# Side-chain swaps in a minibinder against a Nocardia DUF6968 protein

This site on a DUF6968 domain-containing protein from Nocardia mixes greasy side chains with exposed backbone and scattered charges. A binder has to cover the nonpolar surface without leaving buried polar groups short of partners.

Target sequence: MIVTSAGSARSALIGSRKFDDRNGVPVTVEVDQPVYDDANGCWRCVWRIGGLGRGIEPFDGFGLGEDSMEALMYALWGVEAVLSAPRNDPPVTRHGTTDLGLPRNSTPPLSDEYRNLFEGMLPPHE

Starting minibinder, 93 residues: MSKMARIVKDYLNKVFENAKKDPEKRLKTPLDRYIYNFIQMIMFRVDDYSNEQIKRAIKVLKELLKKPEVIEDVKEAIRLTIELLEETLKENQ

This is the structural model for those sequences.
Amino acid sequence: MIVTSAGSARSALIGSRKFDDRNGVPVTVEVDQPVYDDANGCWRCVWRIGGLGRGIEPFDGFGLGEDSMEALMYALWGVEAVLSAPRNDPPVTRHGTTDLGLPRNSTPPLSDEYRNLFEGMLPPHE
Amino acid sequence: MSKMARIVKDYLNKVFENAKKDPEKRLKTPLDRYIYNFIQMIMFRVDDYSNEQIKRAIKVLKELLKKPEVIEDVKEAIRLTIELLEETLKENQ
């Protein structure tokens, strides 16, 4: 891959959060300013998680939305999905609890038919 | 990250690159965008799913492949995600 993370990866950071140390390592989240991806015609909000300890790769991704708010909400949903995963052992905590202060669900802006279809794929949250 | 999960991730990035060349490949609808967001979640969480959850996800994704309103680049991402899920199911047995 000739594209480097330095050339295309860093928008302005708009939010971060530190979670409790876990196995001696702080778990952190960074979220960048949503940007309009003109070529794709939608908004994109990049996120990254550090210190999770689930392999050697950083966890990163982005949310996509019709506007900047929606892209941000999907980014935070992705972060919550990774941090709350049942296979995180010990679990990620914030202030000593598993209440991470992140949105846990995003109701799809879709017809009832599609909403029902996707409900069968959602992992347990609680 | 498994090899197949990396392939899915790389293809999701390619969807944006293809959109630069062809307006018909843009993620214009809420459905295409939601599927994209959801495939990303599957890619990150697949090792946490039970075999029953994996089988359900495969069934749902196969239904989505039948829908004409889903654009072709998203359908290809769906196909790759089904491969990821099938590999995971096989490794669990």
């Amino acid at each position: 891959m000739i594209v480097t993370s330095a050339g295309s990866a860093r928008s302005a950071l708009i939010g971060s959060r530190k979670f409790d140390d876990r196995n001696g390592v702080p778990v952190t989240v960074e979220v960048d300013q949503p940007v309009y991806d003109d070529a794709n015609g939608c908004w994109r909000c990049v996120w990254r998680i550090g210190g999770l300890g689930r392999g050697i790769e950083p966890f990163d991704g982005f949310g996509l939305g019709e506007d900047s708010m929606e892209a941000l909400m999907y980014a935070l949903w992705g972060v919550e999905a990774v941090l709350s995963a049942p296979r995180n052992d010990p679990p990620v905590t914030r202030h000593g609890t598993t209440d991470l202060g992140l949105p846990r669900n995003s109701t799809p802006p879709l017809s009832d038919e599609y909403r029902n279809l996707f409900e069968g794929m959602l992992p347990p949250h609680e | 990250m498994s090899k197949m999960a990396r392939i899915v991730k790389d293809y999701l990035n390619k969807v944006f690159e293809n959109a630069k060349k062809d307006p018909e490949k843009r993620l214009k609808t809420p459905l295409d965008r939601y599927i994209y967001n959801f495939i990303q979640m599957i890619m990150f969480r697949v090792d946490d799913y039970s075999n029953e959850q994996i089988k359900r996800a495969i069934k749902v994704l196969k239904e989505l492949l039948k829908k004409p309103e889903v654009i072709e680049d998203v359908k290809e991402a769906i196909r790759l995600t089904i491969e990821l899920l099938e590999e995971t199911l096989k490794e669990n047995q």

All structures here are computer models, and every binding outcome is predicted from them rather than measured. Swaps are always made in the binder, on the current lead, meaning the best design so far.

## The central helix and its neighbours

Trial 1 changes lysine 20 to arginine, on helix 1. The predicted binding verdict is steady. Both long, positive side chains rest against target Ala39, and the starting design remains the current lead.

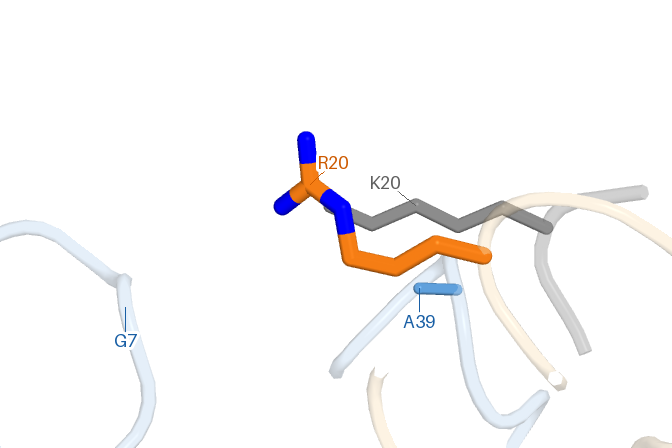
Lysine 20 (gray) to arginine (orange), with target Gly7 and Ala39 in blue. Dashes in these pictures mark polar contacts in a single prediction; the text goes by what most predictions agree on, which may be fewer bonds.

Trial 2 changes methionine 41 to tyrosine, on the central helix 2. In the modelled complex, this variant binds more favorably than the current lead. Tyrosine keeps methionine's contacts with target Trp77 and Ala81 and adds a hydrogen bond to target Glu80. A ring with a polar tip plausibly suits this greasy patch and its charged border. The swap is carried forward.

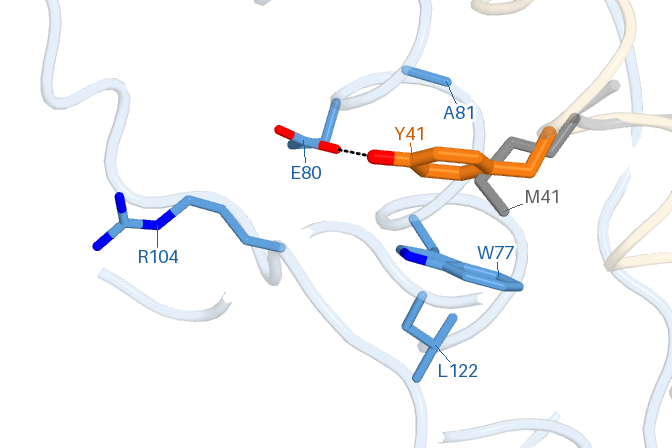
Methionine 41 to tyrosine, with target Trp77, Glu80 and Ala81.

Trial 3 changes tyrosine 41 to glutamine, after which predicted affinity is lower. Glutamine touches target Trp77 and hydrogen-bonds to its backbone, but loses target Ala81 and Glu80. The new bond apparently cannot replace the ring's coverage, so tyrosine stays.

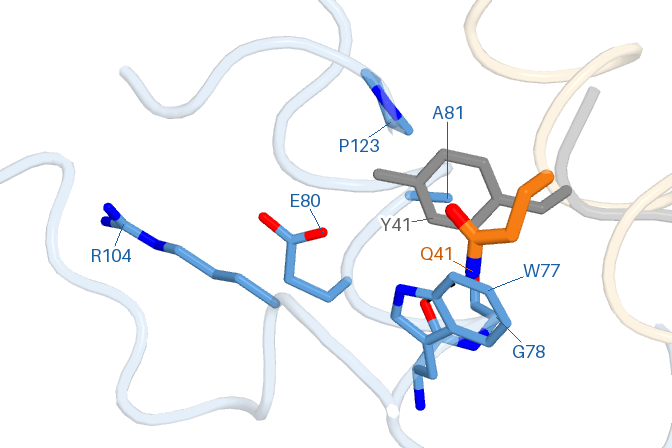
Tyrosine 41 to glutamine, with target Trp77, Glu80 and Ala81.

Trial 4 combines arginine 26 to isoleucine, tyrosine 34 to phenylalanine and tyrosine 41 to asparagine. The predicted interaction suffers badly. In the current lead, loop residue Arg26 hydrogen-bonds to the backbone of target Asp38 and Ala39, Tyr34 lies against target Tyr74 and Phe118, and Tyr41 covers target Trp77. The variant cannot be placed reliably on the target, so its contacts offer no explanation. It is dropped.

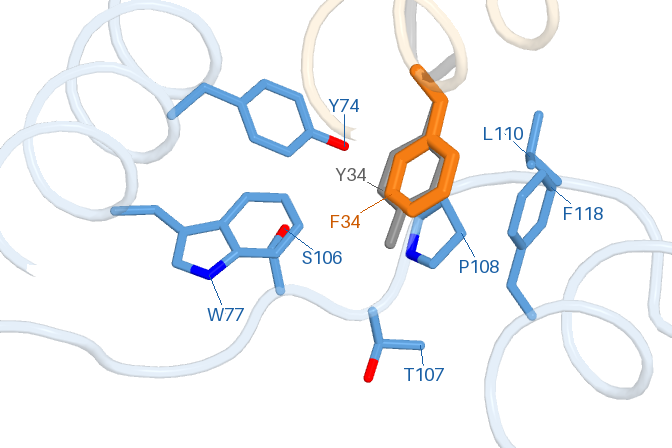
Tyrosine 34 to phenylalanine, with target Tyr74, Leu110 and Phe118.

Trial 5 changes asparagine 13 to glutamine and alanine 19 to serine on helix 1, plus tyrosine 49 to leucine in a loop. The variant is expected to bind less strongly and is set aside. Position 13 still only grazes target Phe62, Ser19 turns a faint contact with target Asn40 into a hydrogen bond, and Leu49 newly brushes target Leu122. Binder Phe38 loses target Trp77 and binder Tyr41 loses target Glu80, which may outweigh those gains.

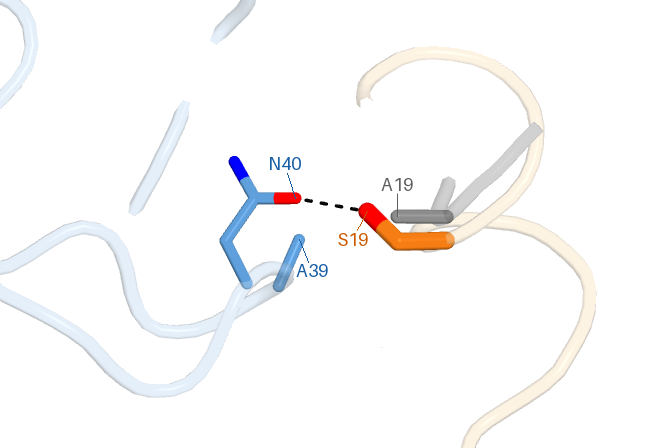
Alanine 19 to serine, with target Ala39 and Asn40.

## The target's strands and aromatic patches

Trial 6 changes tyrosine 36 to leucine, on helix 2. Relative to the current lead, this greatly raises predicted affinity. Tyrosine touches target Phe62 and Leu64, whereas leucine touches only the latter. However, binder Leu12 now reaches target Phe62, and binder Asn13 hydrogen-bonds to target Arg44. The smaller side chain may let helix 1 settle against the strands. The swap is kept.

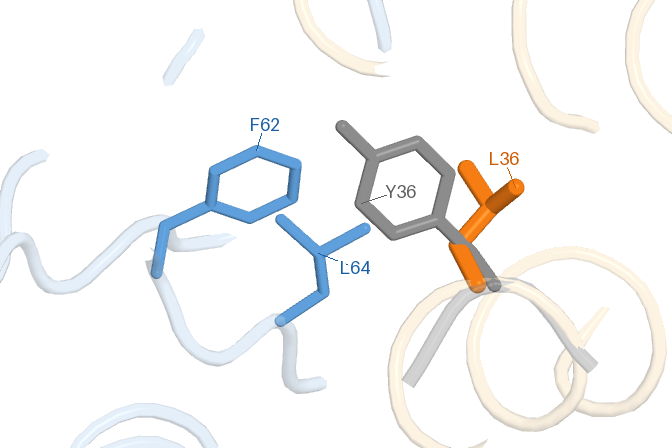
Tyrosine 36 to leucine, with target Phe62 and Leu64.

Trial 7 changes leucine 64 to isoleucine, on binder helix 3. The computed verdict is essentially steady. Leucine contacts target Tyr114, Leu117 and Phe118, while isoleucine keeps only the last, suggesting some tolerance for shape here. The current lead keeps leucine.

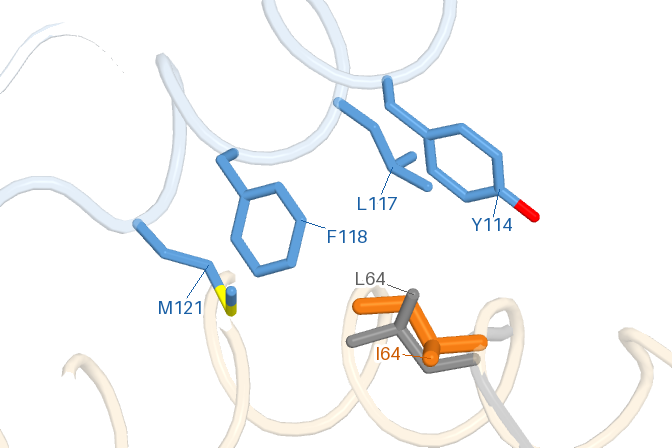
Binder leucine 64 to isoleucine, with target Tyr114, Leu117 and Phe118.

Trial 8 combines lysine 20 to glycine, isoleucine 42 to glutamine and phenylalanine 44 to isoleucine. The modelled variant binds far less favorably and is dropped. Position 20 still skims target Ala39, and Gln42 makes fuller contact with target Met121. Ile44 keeps target Trp47 and Val82 but loses target Phe59. The missing ring, a polar amide against methionine and glycine's tendency to loosen helices could all contribute.

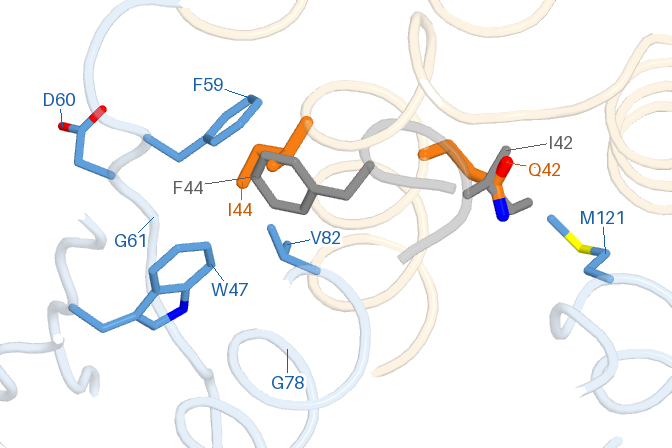
Phenylalanine 44 to isoleucine and isoleucine 42 to glutamine, with target Trp47, Phe59, Val82 and Met121.

Trial 9 changes glutamine 40 to tyrosine, on helix 2, and predicted affinity is much lower. Glutamine hydrogen-bonds to the backbone of target Phe62. Tyrosine lies against target Gly61 and Phe62 without that bond, while binder Leu12 and Phe16 both lose target Phe62. The ring probably crowds helix 1 as well as removing a backbone partner. Glutamine stays.

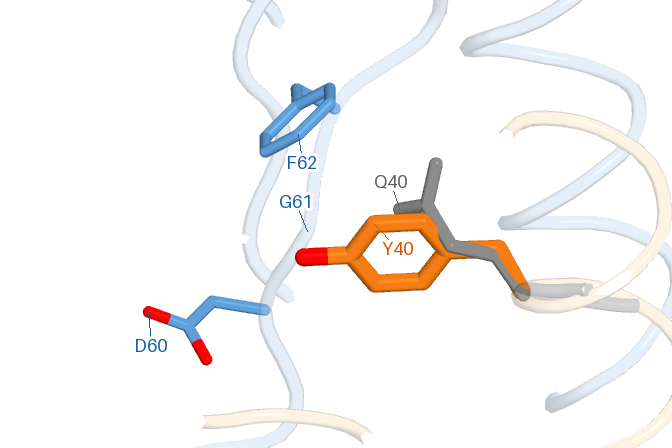
Glutamine 40 to tyrosine, with target Asp60, Gly61 and Phe62.

Trial 10 changes phenylalanine 44 to tyrosine. The predicted interaction is largely unaffected. Both rings contact target Trp47, Phe59 and Val82. Tyrosine adds a hydrogen bond to the backbone of target Asp60, perhaps only repaying the cost of taking its hydroxyl out of water. Phenylalanine remains.

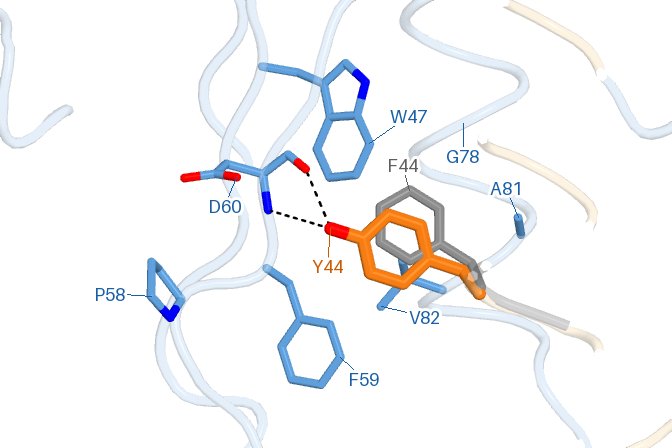
Phenylalanine 44 to tyrosine, with target Trp47, Phe59, Asp60 and Val82.

## The rim and adjoining core

Trial 11 changes arginine 45 to asparagine, late in helix 2. The variant is predicted to bind less strongly. Arginine lies across target Ala81 and Ala85, which asparagine hardly reaches. Its long carbon chain seems to supply useful packing, and arginine is retained.

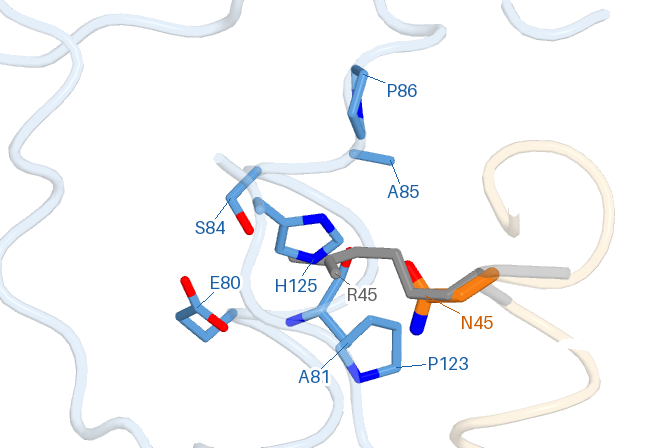
Arginine 45 to asparagine, with target Ala81, Ser84 and Ala85.

Trial 12 changes glutamine 53 to glutamate, on helix 3, leaving computed affinity near that of the current lead. Glutamine only brushes target Pro123 and glutamate has no lasting contact, so little seems to be at stake. The swap is not adopted.

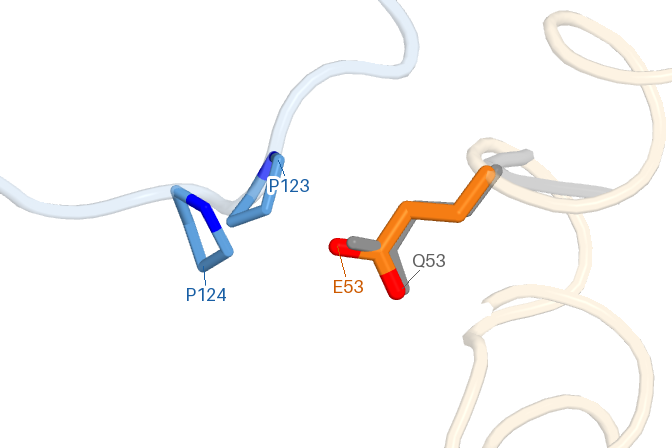
Glutamine 53 to glutamate, with target Pro123 and Pro124.

Trial 13 combines lysine 9 to asparagine, alanine 19 to phenylalanine and tyrosine 41 to glutamine. Predicted binding worsens, and none is kept. Position 9 loses its salt bridge to target Asp60, position 19 shifts from target Ala39 to Asn40, and position 41 again gives up target Ala81. This agrees with trial 3, but the salt bridge's own worth is not isolated.

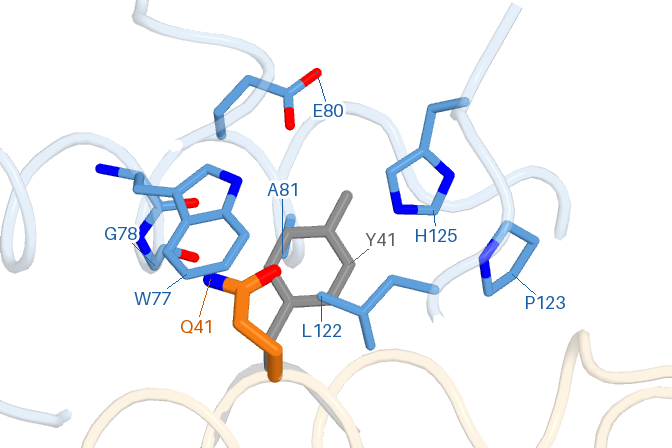
Tyrosine 41 to glutamine, with target Trp77, Ala81 and Leu122.

Trial 14 changes leucine 27 to methionine in a loop, plus arginine 33 to methionine and aspartate 48 to asparagine on helix 2. The modelled interaction benefits, and all three enter the current lead. Met27 stays against target Asn40 but loses a backbone hydrogen bond. Met33 gives up a salt bridge to target Glu66, keeps the packing against target Cys42, Leu64 and Glu66, and adds target Gly65. Asn48 keeps target Pro86 but loses its contacts with target Arg87, including a salt bridge.

Nearby, binder Pro30 now meets target Glu66, and binder Tyr34 hydrogen-bonds to target Glu70. A closer fit may outweigh the lost charge pairs, though no single swap can be credited.

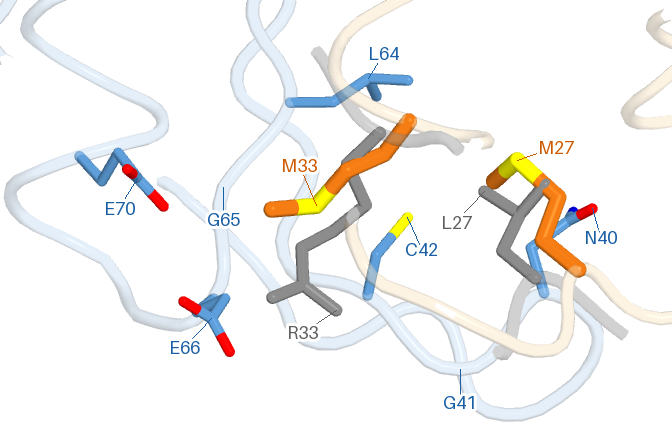
Arginine 33 to methionine and leucine 27 to methionine, with target Asn40, Cys42, Leu64 and Glu66.

Trial 15 combines phenylalanine 16 to alanine, arginine 26 to leucine and glutamine 53 to arginine. In the models, the variant binds far less favorably, so it is dropped. Ala16 keeps target Phe62 but loses target Arg44 and Leu64, and Leu26 loses the hydrogen bond to the backbone of target Asp38. Arg53 gains one to the backbone of target Leu122. A gap left by the ring is a plausible cause, though it is not tested alone.

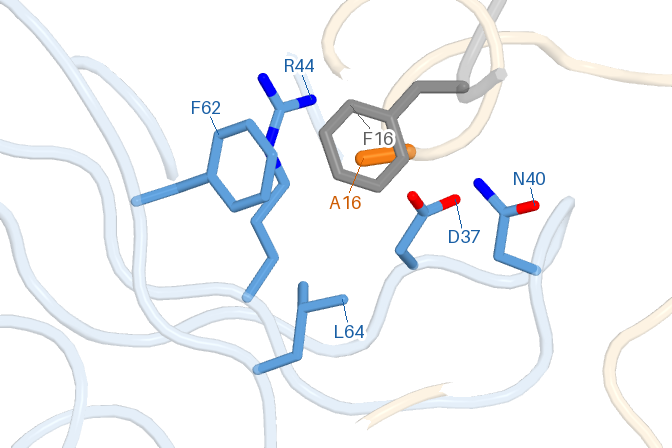
Phenylalanine 16 to alanine, with target Arg44, Phe62 and Leu64.

Trial 16 changes phenylalanine 44 to tryptophan, and predicted affinity is about the same. Tryptophan holds target Trp47, Phe59 and Val82 while losing target Gly78, Ala81 and Arg87. The patch appears to accept a larger ring without rewarding it, so phenylalanine stays.

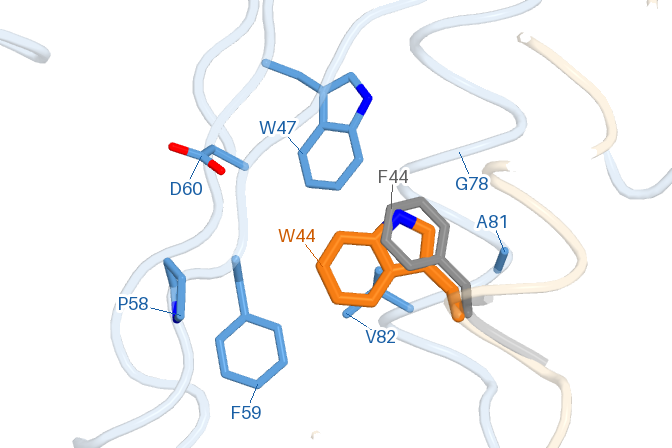
Phenylalanine 44 to tryptophan, with target Trp47, Phe59 and Val82.

## The whole interface

The best design overall comes from trial 14 and differs from the start by Met27, Met33, Leu36, Tyr41 and Asn48. It is predicted to bind far better than the start, with a confidently modelled interface.

Final sequence: MSKMARIVKDYLNKVFENAKKDPEKRMKTPLDMYILNFIQYIMFRVDNYSNEQIKRAIKVLKELLKKPEVIEDVKEAIRLTIELLEETLKENQ

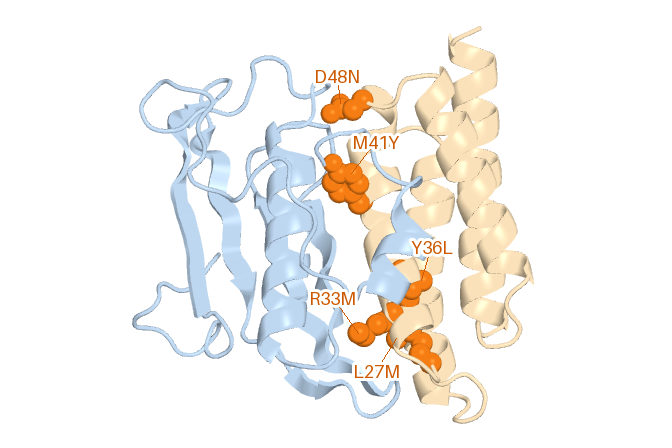
The final complex, with the target pale blue, the binder pale orange and side chains that differ from the start as orange spheres.

In the models, binder helix 2 carries the interface. Its Tyr34 and Phe38 cover the nonpolar surface around target Phe118, and its Asn37 hydrogen-bonds to the backbone of target Leu64, though none is swapped alone.

On this helix, the predictions favor a compact leucine at 36, a backbone-binding glutamine at 40, tyrosine at 41, an aromatic ring at 44 and a long arginine at 45. Combined swaps give less direct support to binder Lys9, Phe16 and Arg26, and to Met27, Met33 and Asn48 as a set. The predictions argue against tyrosine at 36 or 40, amides at 41 or 45, and adding hydrogen bonds at the expense of packing.